# Side-chain swaps in a minibinder against thiamine-phosphate synthase

On thiamine-phosphate synthase from *Lacticaseibacillus paracasei*, two helical stretches and an adjoining loop form a surface rich in alanine and valine, with a glutamate, a threonine and a glutamine among them. A helical minibinder of 90 residues covers this patch. The structures are computed rather than measured, so every effect on binding is a prediction.

Target sequence: MNATDLKLYLVTHRYDDNEATFLAKIAAACENSVTMVQLREKMLSTRAYFELAQRVKLITDRYQIPLIIDDRVDICLAVDAAGVHIGDDELPVAMTRQLIGPDKVLGVSTKTVETAVAAVAAGADYLGVGAIFPTQTKANAAVTPIATLKAITAQVAVPVVAIGGVKEANLATFKDTGIAGVAIVSEIMQAPDIAHKVQALRTKLKAVLPNDR

Starting binder: SLEDRWEEFRRRRRERLEEAGEEDLLDKLELAFKYAFDFALRNEDRGVTRDEVREAFEMGRGAVKIPGRNEKKDEIIEELLEIFLDIILR

Backbone model:
């Protein structure tokens, strides 16, 4: 996994979209060069999530963009996604690494320097740190101070993605924080013009992130 | 207690790093040794081997950025690891 794959990381949310609209949004984001896609579904049956993941993977494969499955190791393996992303309520990091093998990408949500180091030691390939800003997408998510984000990036040996309430208007906050990229949900998934929004985000990230890596 | 041994090790580590002029390693090594200590504490009832705790340290060490790696730093870290293992597994 290359750190540049994390620069502009789409995390999906269905909202009120029918499937055709949902897939079209993902396709538009991929066409305009988001760098990674996480399929995030919390309420689907296993069969429904698997079938949706297959359709999303056809899109991400077309654009050669890695697909990450939220939480579900079994679905990640079944559709041969690039990897899985897990939080605190999922299997332990070491167990997840064991189940997915050495080659799949493992992303882990963390909120402190100590838990970030523990996650990397246990096999995480990248960390998601957030919520940086208040967000409705992750109910009950505690806000993680920018100072904590900086402390994590300074200490851990893997790339870090900032997540939670990230929007075009607040990207400047991340200058000199040491992050590899940002994960975005509503700012992209609910944009009236996804192509334009993704292009604008990419342009602004060039100014915020220290190097073109 | 293991906690008392941890504080004993933290004092020894600080003294040795100060003596060597490597104070910039204090915070980085604290994170790595803390990972290994937590492993030992978590598994205290079943017991742990020296090799298991050593491997836990190496996993923690690999997880943190250590700036300016060189032979002097590696030798000091190995010395501290042996002190850690002796104190914690005493």
């Amino acid at each position: 996994m290359n750190a540049t794959d994390l620069k502009l990381y789409l995390v999906t949310h269905r909202y009120d979209d029918n499937e055709a609209t949902f897939l079209a949004k993902i396709a538009a984001a991929c066409e305009n060069s988001v760098t990674m896609v996480q399929l995030r579904e919390k309420m689907l049956s296993t069969r429904a999530y698997f079938e949706l993941a297959q359709r999303v993977k056809l899109i991400t494969d077309r654009y050669q963009i890695p697909l990450i499955i939220d939480d579900r190791v079994d679905i990640c393996l079944a559709v041969d996604a690039a990897g899985v992303h897990i939080g605190d309520d999922e299997l332990p990091v070491a167990m997840t690494r064991q189940l997915i093998g050495p080659d799949k990408v493992l992303g882990v949500s963390t909120k402190t320097v100590e838990t970030a180091v523990a996650a990397v030691a246990a096999g995480a390939d990248y960390l998601g740190v957030g919520a940086i800003f208040p967000t409705q997408t992750k109910a009950n998510a505690a806000v993680t101070p920018i100072a904590t984000l900086k402390a994590i990036t300074a200490q851990v040996a893997v790339p870090v993605v900032a997540i939670g309430g990230v929007k075009e208007a607040n990207l400047a906050t991340f200058k000199d924080t040491g992050i590899a990229g940002v994960a975005i949900v509503s700012e992209i998934m609910q944009a009236p013009d996804i192509a334009h929004k993704v292009q604008a985000l990419r342009t602004k990230l060039k100014a915020v992130l220290p190097n073109d890596r | 207690s293991l906690e008392d041994r941890w504080e004993e090790f933290r004092r020894r580590r600080r003294e040795r790093l100060e003596e060597a002029g490597e104070e910039d390693l204090l915070d980085k090594l604290e994170l790595a040794f803390k990972y290994a200590f937590d492993f030992a504490l978590r598994n205290e009832d079943r017991g742990v081997t020296r090799d298991e705790v050593r491997e836990a340290f190496e996993m923690g060490r690999g997880a943190v950025k250590i700036p300016g790696r060189n032979e002097k730093k590696d030798e000091i870290i190995e010395e501290l690891l042996e002190i850690f293992l002796d104190i914690i597994l005493r």

At the start, binder residues Leu31, Tyr35, Met59, Ala63 and Val64 lie against the target helix containing Val117 and Ala121. The binder's Lys34 and Asp38 sit by target Glu114, while its Lys28 and Lys65 reach the stretch around target Gln155. Each variant is made from, and compared with, the template, meaning the best design so far. All swaps are in the binder.

## Lys28Pro

What does proline at position 28 in helix 2 do? It gives a better predicted binder, which becomes the template. Lys28 lies against target Gln155 and hydrogen-bonds to it and to the backbone of Ala154, whereas proline only grazes Gln155. The contacts do not explain the gain, though they suggest that these hydrogen bonds are dispensable.

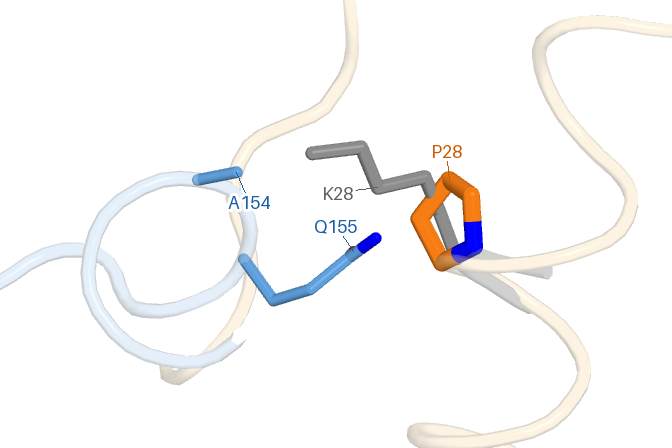
Lys28Pro beside target Ala154 and Gln155, with the old side chain in gray, the new one in orange and target residues in blue. Dashes in these pictures mark polar contacts in a single prediction; the text follows the consensus of the predictions, so the two can differ.

## Glu19Arg

Does reversing a charge in helix 1 matter? Computed binding stays about level, and the template keeps Glu19. Neither side chain makes lasting contact with the target.

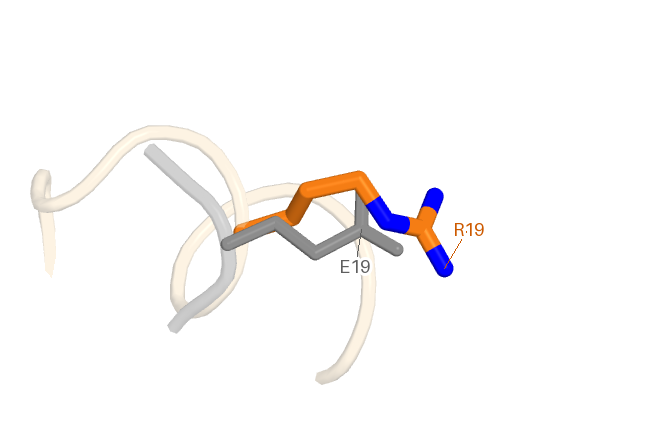
Glu19Arg, with no target residue near enough to draw.

## Pro28Leu, Tyr35Ile and Met59Leu

How do three branched, nonpolar side chains fare in helices 2 and 3? The variant is a poorer predicted binder and is set aside. Leu28 rests on target Gln155, which binder Leu31 no longer does. Ile35 adds target Val117 to the tyrosine's contacts with Ala118 and Ala121, and Leu59 stays on Ala121. New contacts need not mean a better fit, but no single swap can be blamed.

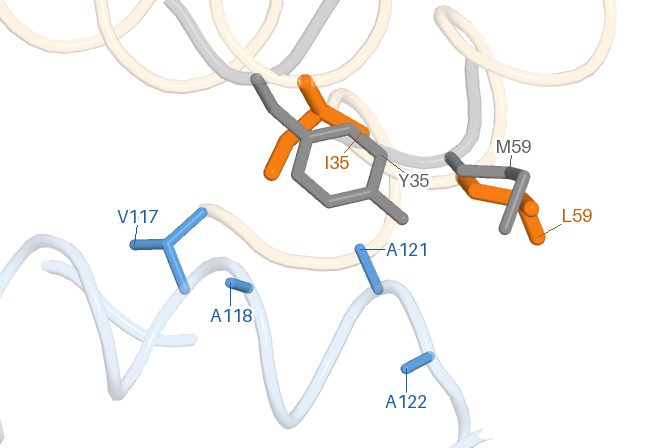
Tyr35Ile and Met59Leu with target Val117, Ala118, Ala121 and Ala122.

## Arg42Glu

What if Arg42 in helix 2 turns acidic? By the model, binding is about as likely as before, so the template stands. Neither arginine nor glutamate engages the target steadily from here.

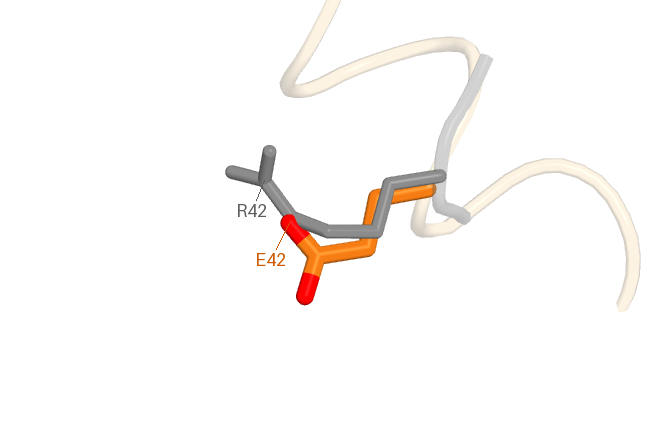
Arg42Glu, with no target residue in drawing range.

## Met59Leu, Gly62Ser and Ile87Leu

What comes of two swaps in helix 3 and one in helix 4? Predicted binding hardly moves, and none is kept. Leu59 touches target Ala121 more lightly than methionine, Ser62 skims target Ala157 as glycine does, and position 87 stays out of the interface. Binder Lys65 also comes near the like charge of target Arg213, with no evident net cost.

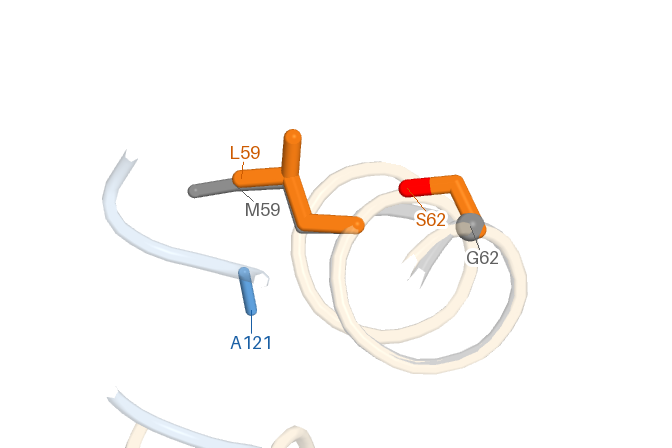
Met59Leu and Gly62Ser with target Ala121.

## Leu31Phe

How does an aromatic ring do at position 31 in helix 2? Computed binding goes down, and leucine stays. Phenylalanine keeps the contacts with target Val113, Val117 and Gln155 and adds Glu114, against which binder Lys34 now also presses. The ring may crowd the glutamate or fit the valines less well than the smaller leucine.

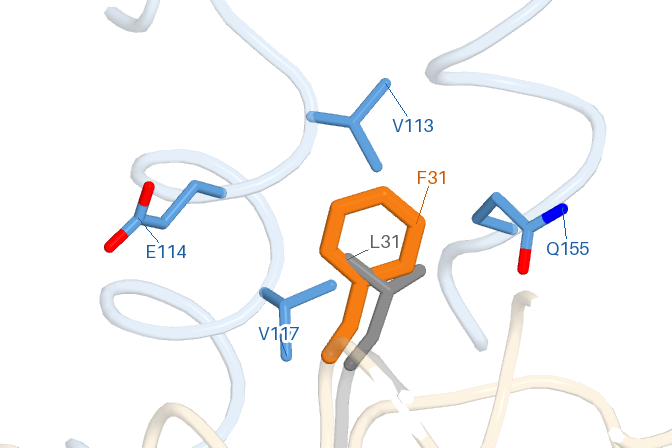
Leu31Phe among target Val113, Glu114, Val117 and Gln155.

## Pro28His, Tyr35Phe and Lys65Tyr

What happens when two swaps in helix 2 join one in the loop after helix 3? The variant is far less likely to bind, by the model, and is dropped. It has no reliable placement, so its contacts cannot be read. In the template, Pro28 grazes target Gln155 and Tyr35 covers target Ala118 and Ala121. Lys65 hydrogen-bonds to the target backbone at Thr153 and Gln155 and lies along Gln155 and Val156. Disturbing that arrangement is a plausible cause, but no variant isolates it.

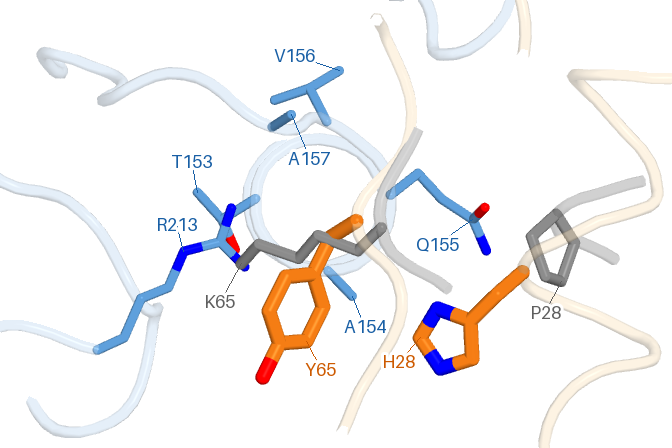
Lys65Tyr and Pro28His with target Thr153, Ala154, Gln155, Val156, Ala157 and Arg213.

## Asp38Asn

What is the effect of turning this helix 2 acid into an amide? The result is a poorer predicted binder, and the template is unchanged. Asp38 sits near the like charge of target Glu114, while asparagine hydrogen-bonds to it. That exchange looks favorable, so the contacts leave the loss unexplained.

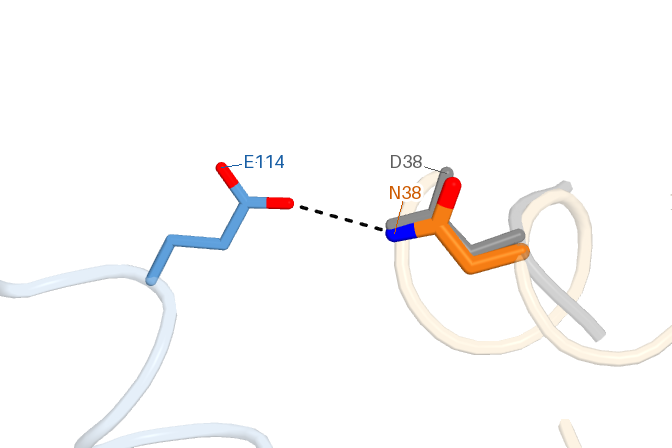
Asp38Asn beside target Glu114.

## Gly60Ile

How does isoleucine compare with glycine at position 60 in helix 3? Computed binding falls sharply, and glycine stays. Gly60 lies just within reach of target Val117 and Ala121, and with isoleucine the binder finds no dependable position. Probably the helices approach too closely here to admit a bulky side chain.

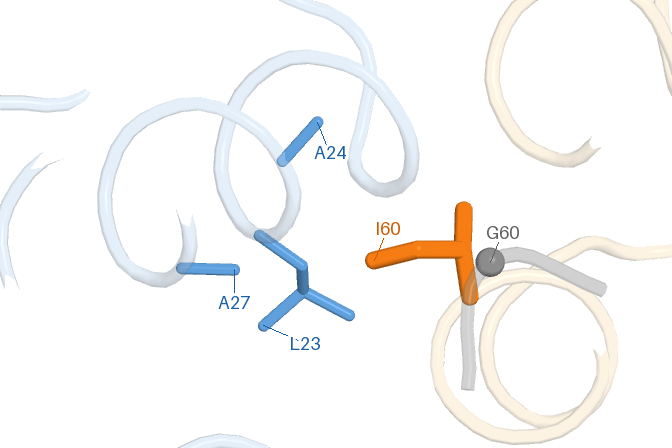
Gly60Ile, with the old binder laid onto the new pose and target Leu23, Ala24 and Ala27 drawn.

## Gly60Tyr

And tyrosine at the same position? This too is a far poorer predicted binder and is discarded. Glycine's light contact again gives way to an uncertain placement. Since a branched chain and a flat ring fare alike, size is the likely problem.

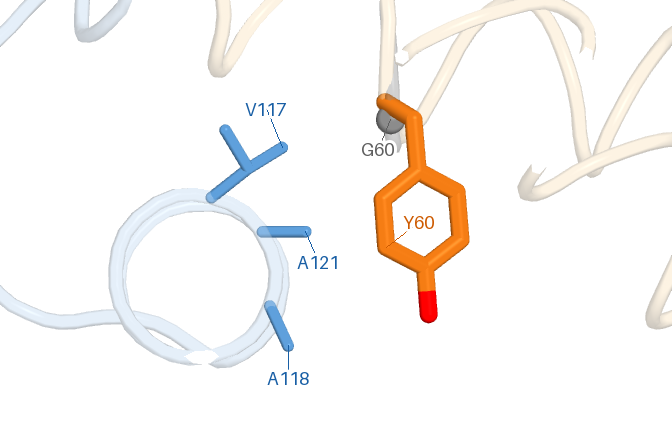
Gly60Tyr with target Val117, Ala118 and Ala121.

## Met59Lys

What does a positive charge do at position 59 in helix 3? Computed binding goes up slightly, and Lys59 enters the template. Both residues lean on target Ala121. Lysine's hydrocarbon stem can plausibly stand in for methionine while its charged tip stays in water, though the shared contact does not account for the small gain.

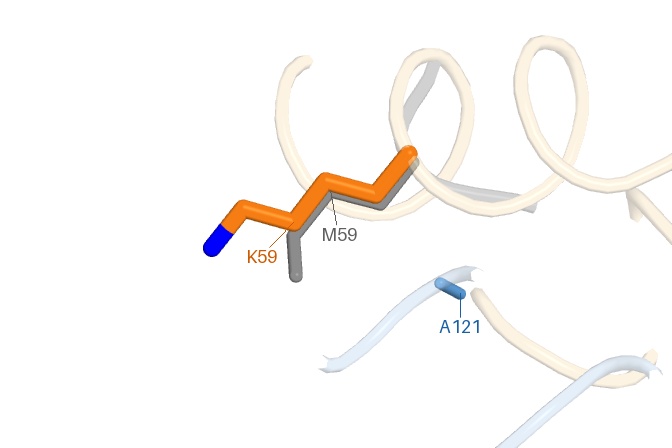
Met59Lys beside target Ala121.

## Asp27Ile, Asp38Asn and Arg42Glu

How do these three swaps along helix 2 behave together? The variant is slightly more likely to bind, by the model, and all three are carried forward. Ile27 settles against target Gln155, which aspartate only brushes. Asn38 hydrogen-bonds to target Glu114, binder Lys34 loses its salt bridge to that residue, and Glu42 makes no steady contact.

On an earlier template, Asp38Asn alone lowers computed binding and Arg42Glu alone is neutral. That makes Ile27 a tempting explanation, but this variant cannot separate its effect from that of the combination.

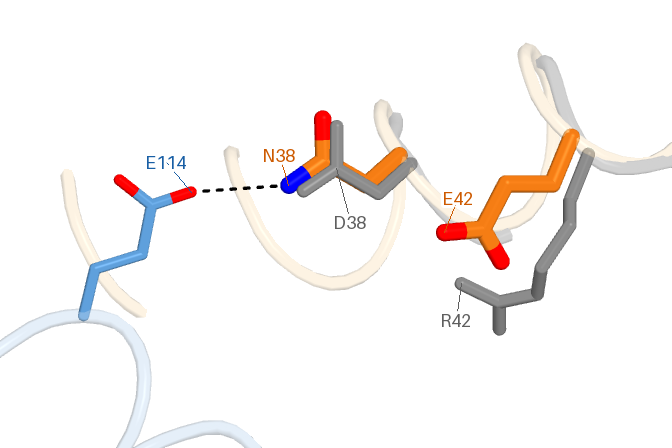
Asp38Asn and Arg42Glu with target Glu114.

## Ala40Val

Does a larger side chain at position 40 in helix 2 change anything? Predicted binding is much the same, and alanine remains. Neither residue has a persistent partner on the target.

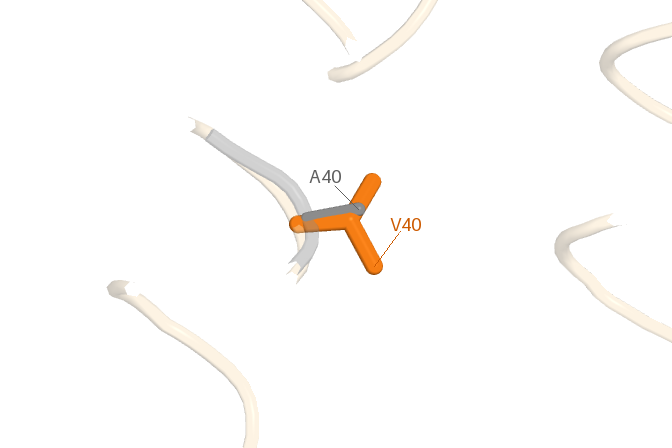
Ala40Val, with no target residue close enough to show.

## Arg61Leu

What follows when leucine replaces Arg61 in helix 3? The variant is a slightly better predicted binder and takes over as the template. Neither residue holds a contact with the target, so any benefit is presumably indirect, perhaps through the binder's own helix.

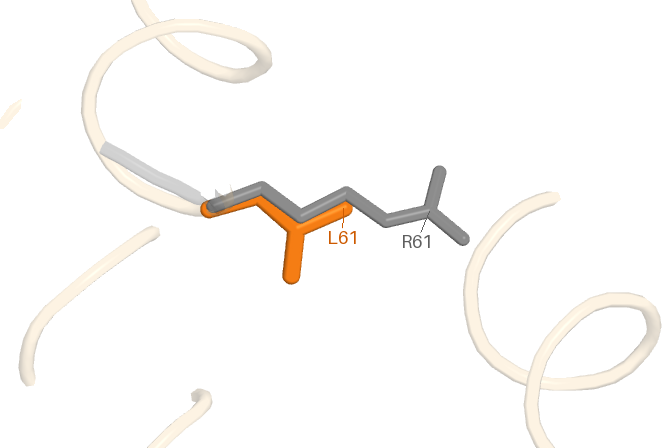
Arg61Leu, with no target residue near enough to appear.

## Lys59Ile

How does isoleucine serve at position 59? Computed binding drops steeply, so Lys59 stays. Isoleucine still meets target Ala121, but binder Tyr35 loses its contact with target Ala118, and binder Ala63 its contact with target Val117. Unlike methionine, lysine or leucine, isoleucine branches right next to the backbone, and bulk there may shift how the binder sits.

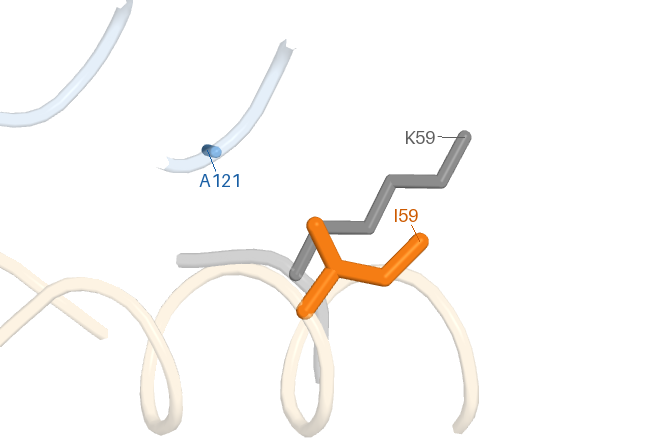
Lys59Ile beside target Ala121.

## Lys59Arg

What about arginine in place of that lysine? The model finds it about equally likely to bind, and the template keeps lysine. Arginine preserves the contact with target Ala121, as fits another long side chain with an unbranched stem.

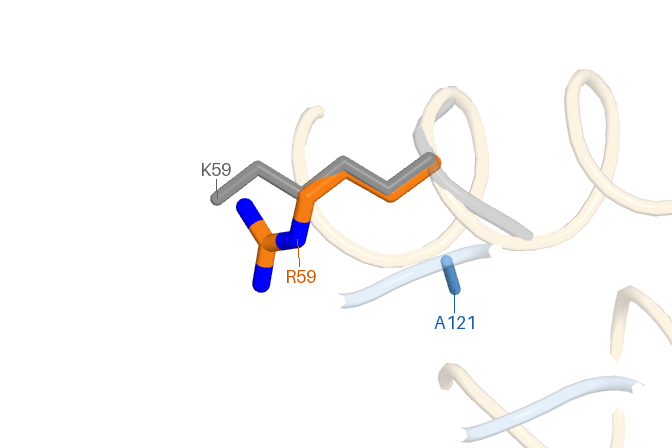
Lys59Arg beside target Ala121.

## Lys34His

What does histidine do at position 34 in helix 2? It makes a poorer predicted binder and is not adopted. In this template Lys34 only just reaches target Glu114, whereas histidine hydrogen-bonds to it. Histidine is mostly uncharged, so a positive charge near the glutamate may be worth more than the new bond.

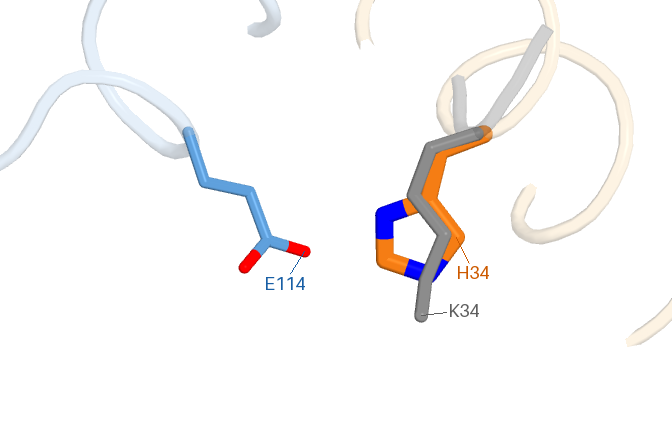
Lys34His beside target Glu114.

## Ile27Asp

What if position 27 returns to aspartate? Computed binding is essentially unchanged, and Ile27 stays. Close contact with target Gln155 fades to a light touch at no clear cost, which argues against crediting isoleucine alone for the gain of the triple swap that introduces it.

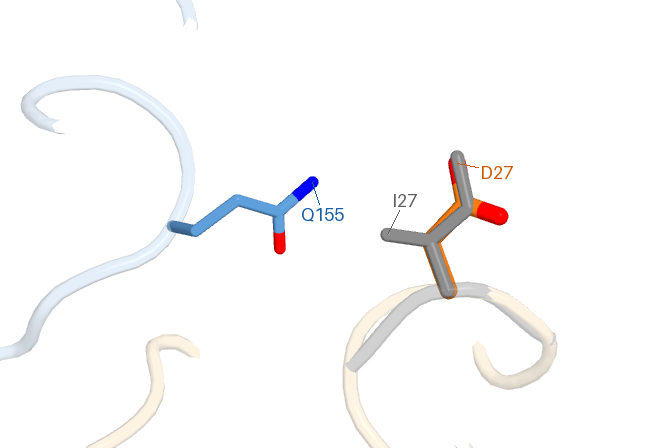
Ile27Asp beside target Gln155.

## Lys59Met

How does the original methionine compare at position 59 in this template? It is about as good a predicted binder, and lysine is retained. Methionine also rests on target Ala121, while binder Lys65 moves near the like charge of target Arg213. Lysine's earlier edge thus looks small and may depend on the surrounding sequence.

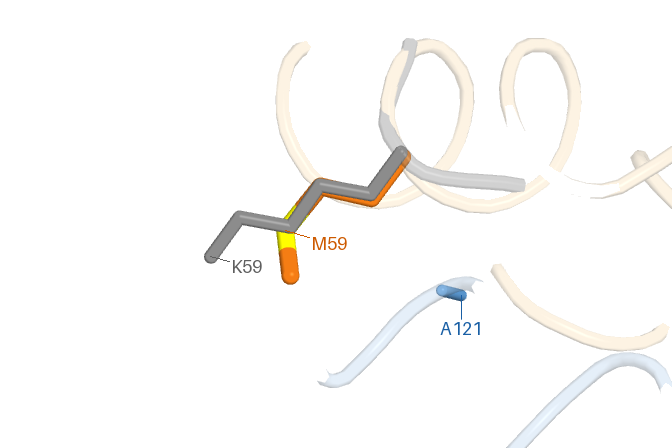
Lys59Met beside target Ala121.

## The overall design and what the target favors

The best design carries Asp27Ile, Lys28Pro, Asp38Asn, Arg42Glu, Met59Lys and Arg61Leu. It is a far better predicted binder than the start, and its interface is modeled with confidence.

Final binder: SLEDRWEEFRRRRRERLEEAGEEDLLIPLELAFKYAFNFALENEDRGVTRDEVREAFEKGLGAVKIPGRNEKKDEIIEELLEIFLDIILR

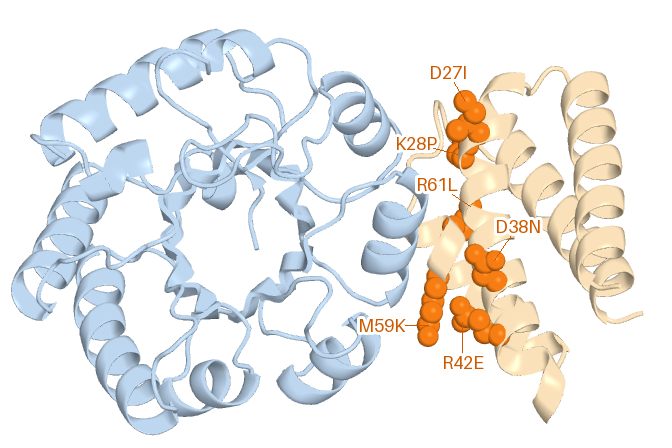
The whole final complex, with the target in pale blue, the binder in pale orange and side chains that differ from the start as orange spheres.

The predictions favor a close, largely nonpolar fit over the target's valines and alanines, carried by binder Leu31, Tyr35, Ala63 and Val64. Binder Ala63 and Lys65 add hydrogen bonds to the target backbone at Thr153, Gln155 and Ala157. Of these binder positions, only 31 is varied alone, and there leucine is preferred to phenylalanine.

Facing target Val117 and Ala121, the model favors glycine at binder position 60 and a long, flexible side chain at 59, whether lysine, arginine or methionine. It prefers proline to lysine at 28 and lysine to histidine at 34, and accepts isoleucine or aspartate at 27. Asn38 is supported only in combination with other swaps.

The predicted hazards are bulk at 60, branching next to the backbone at 59 and a ring at 31. An added contact or hydrogen bond is not reason enough to keep a swap, since on this surface several come with lower computed binding.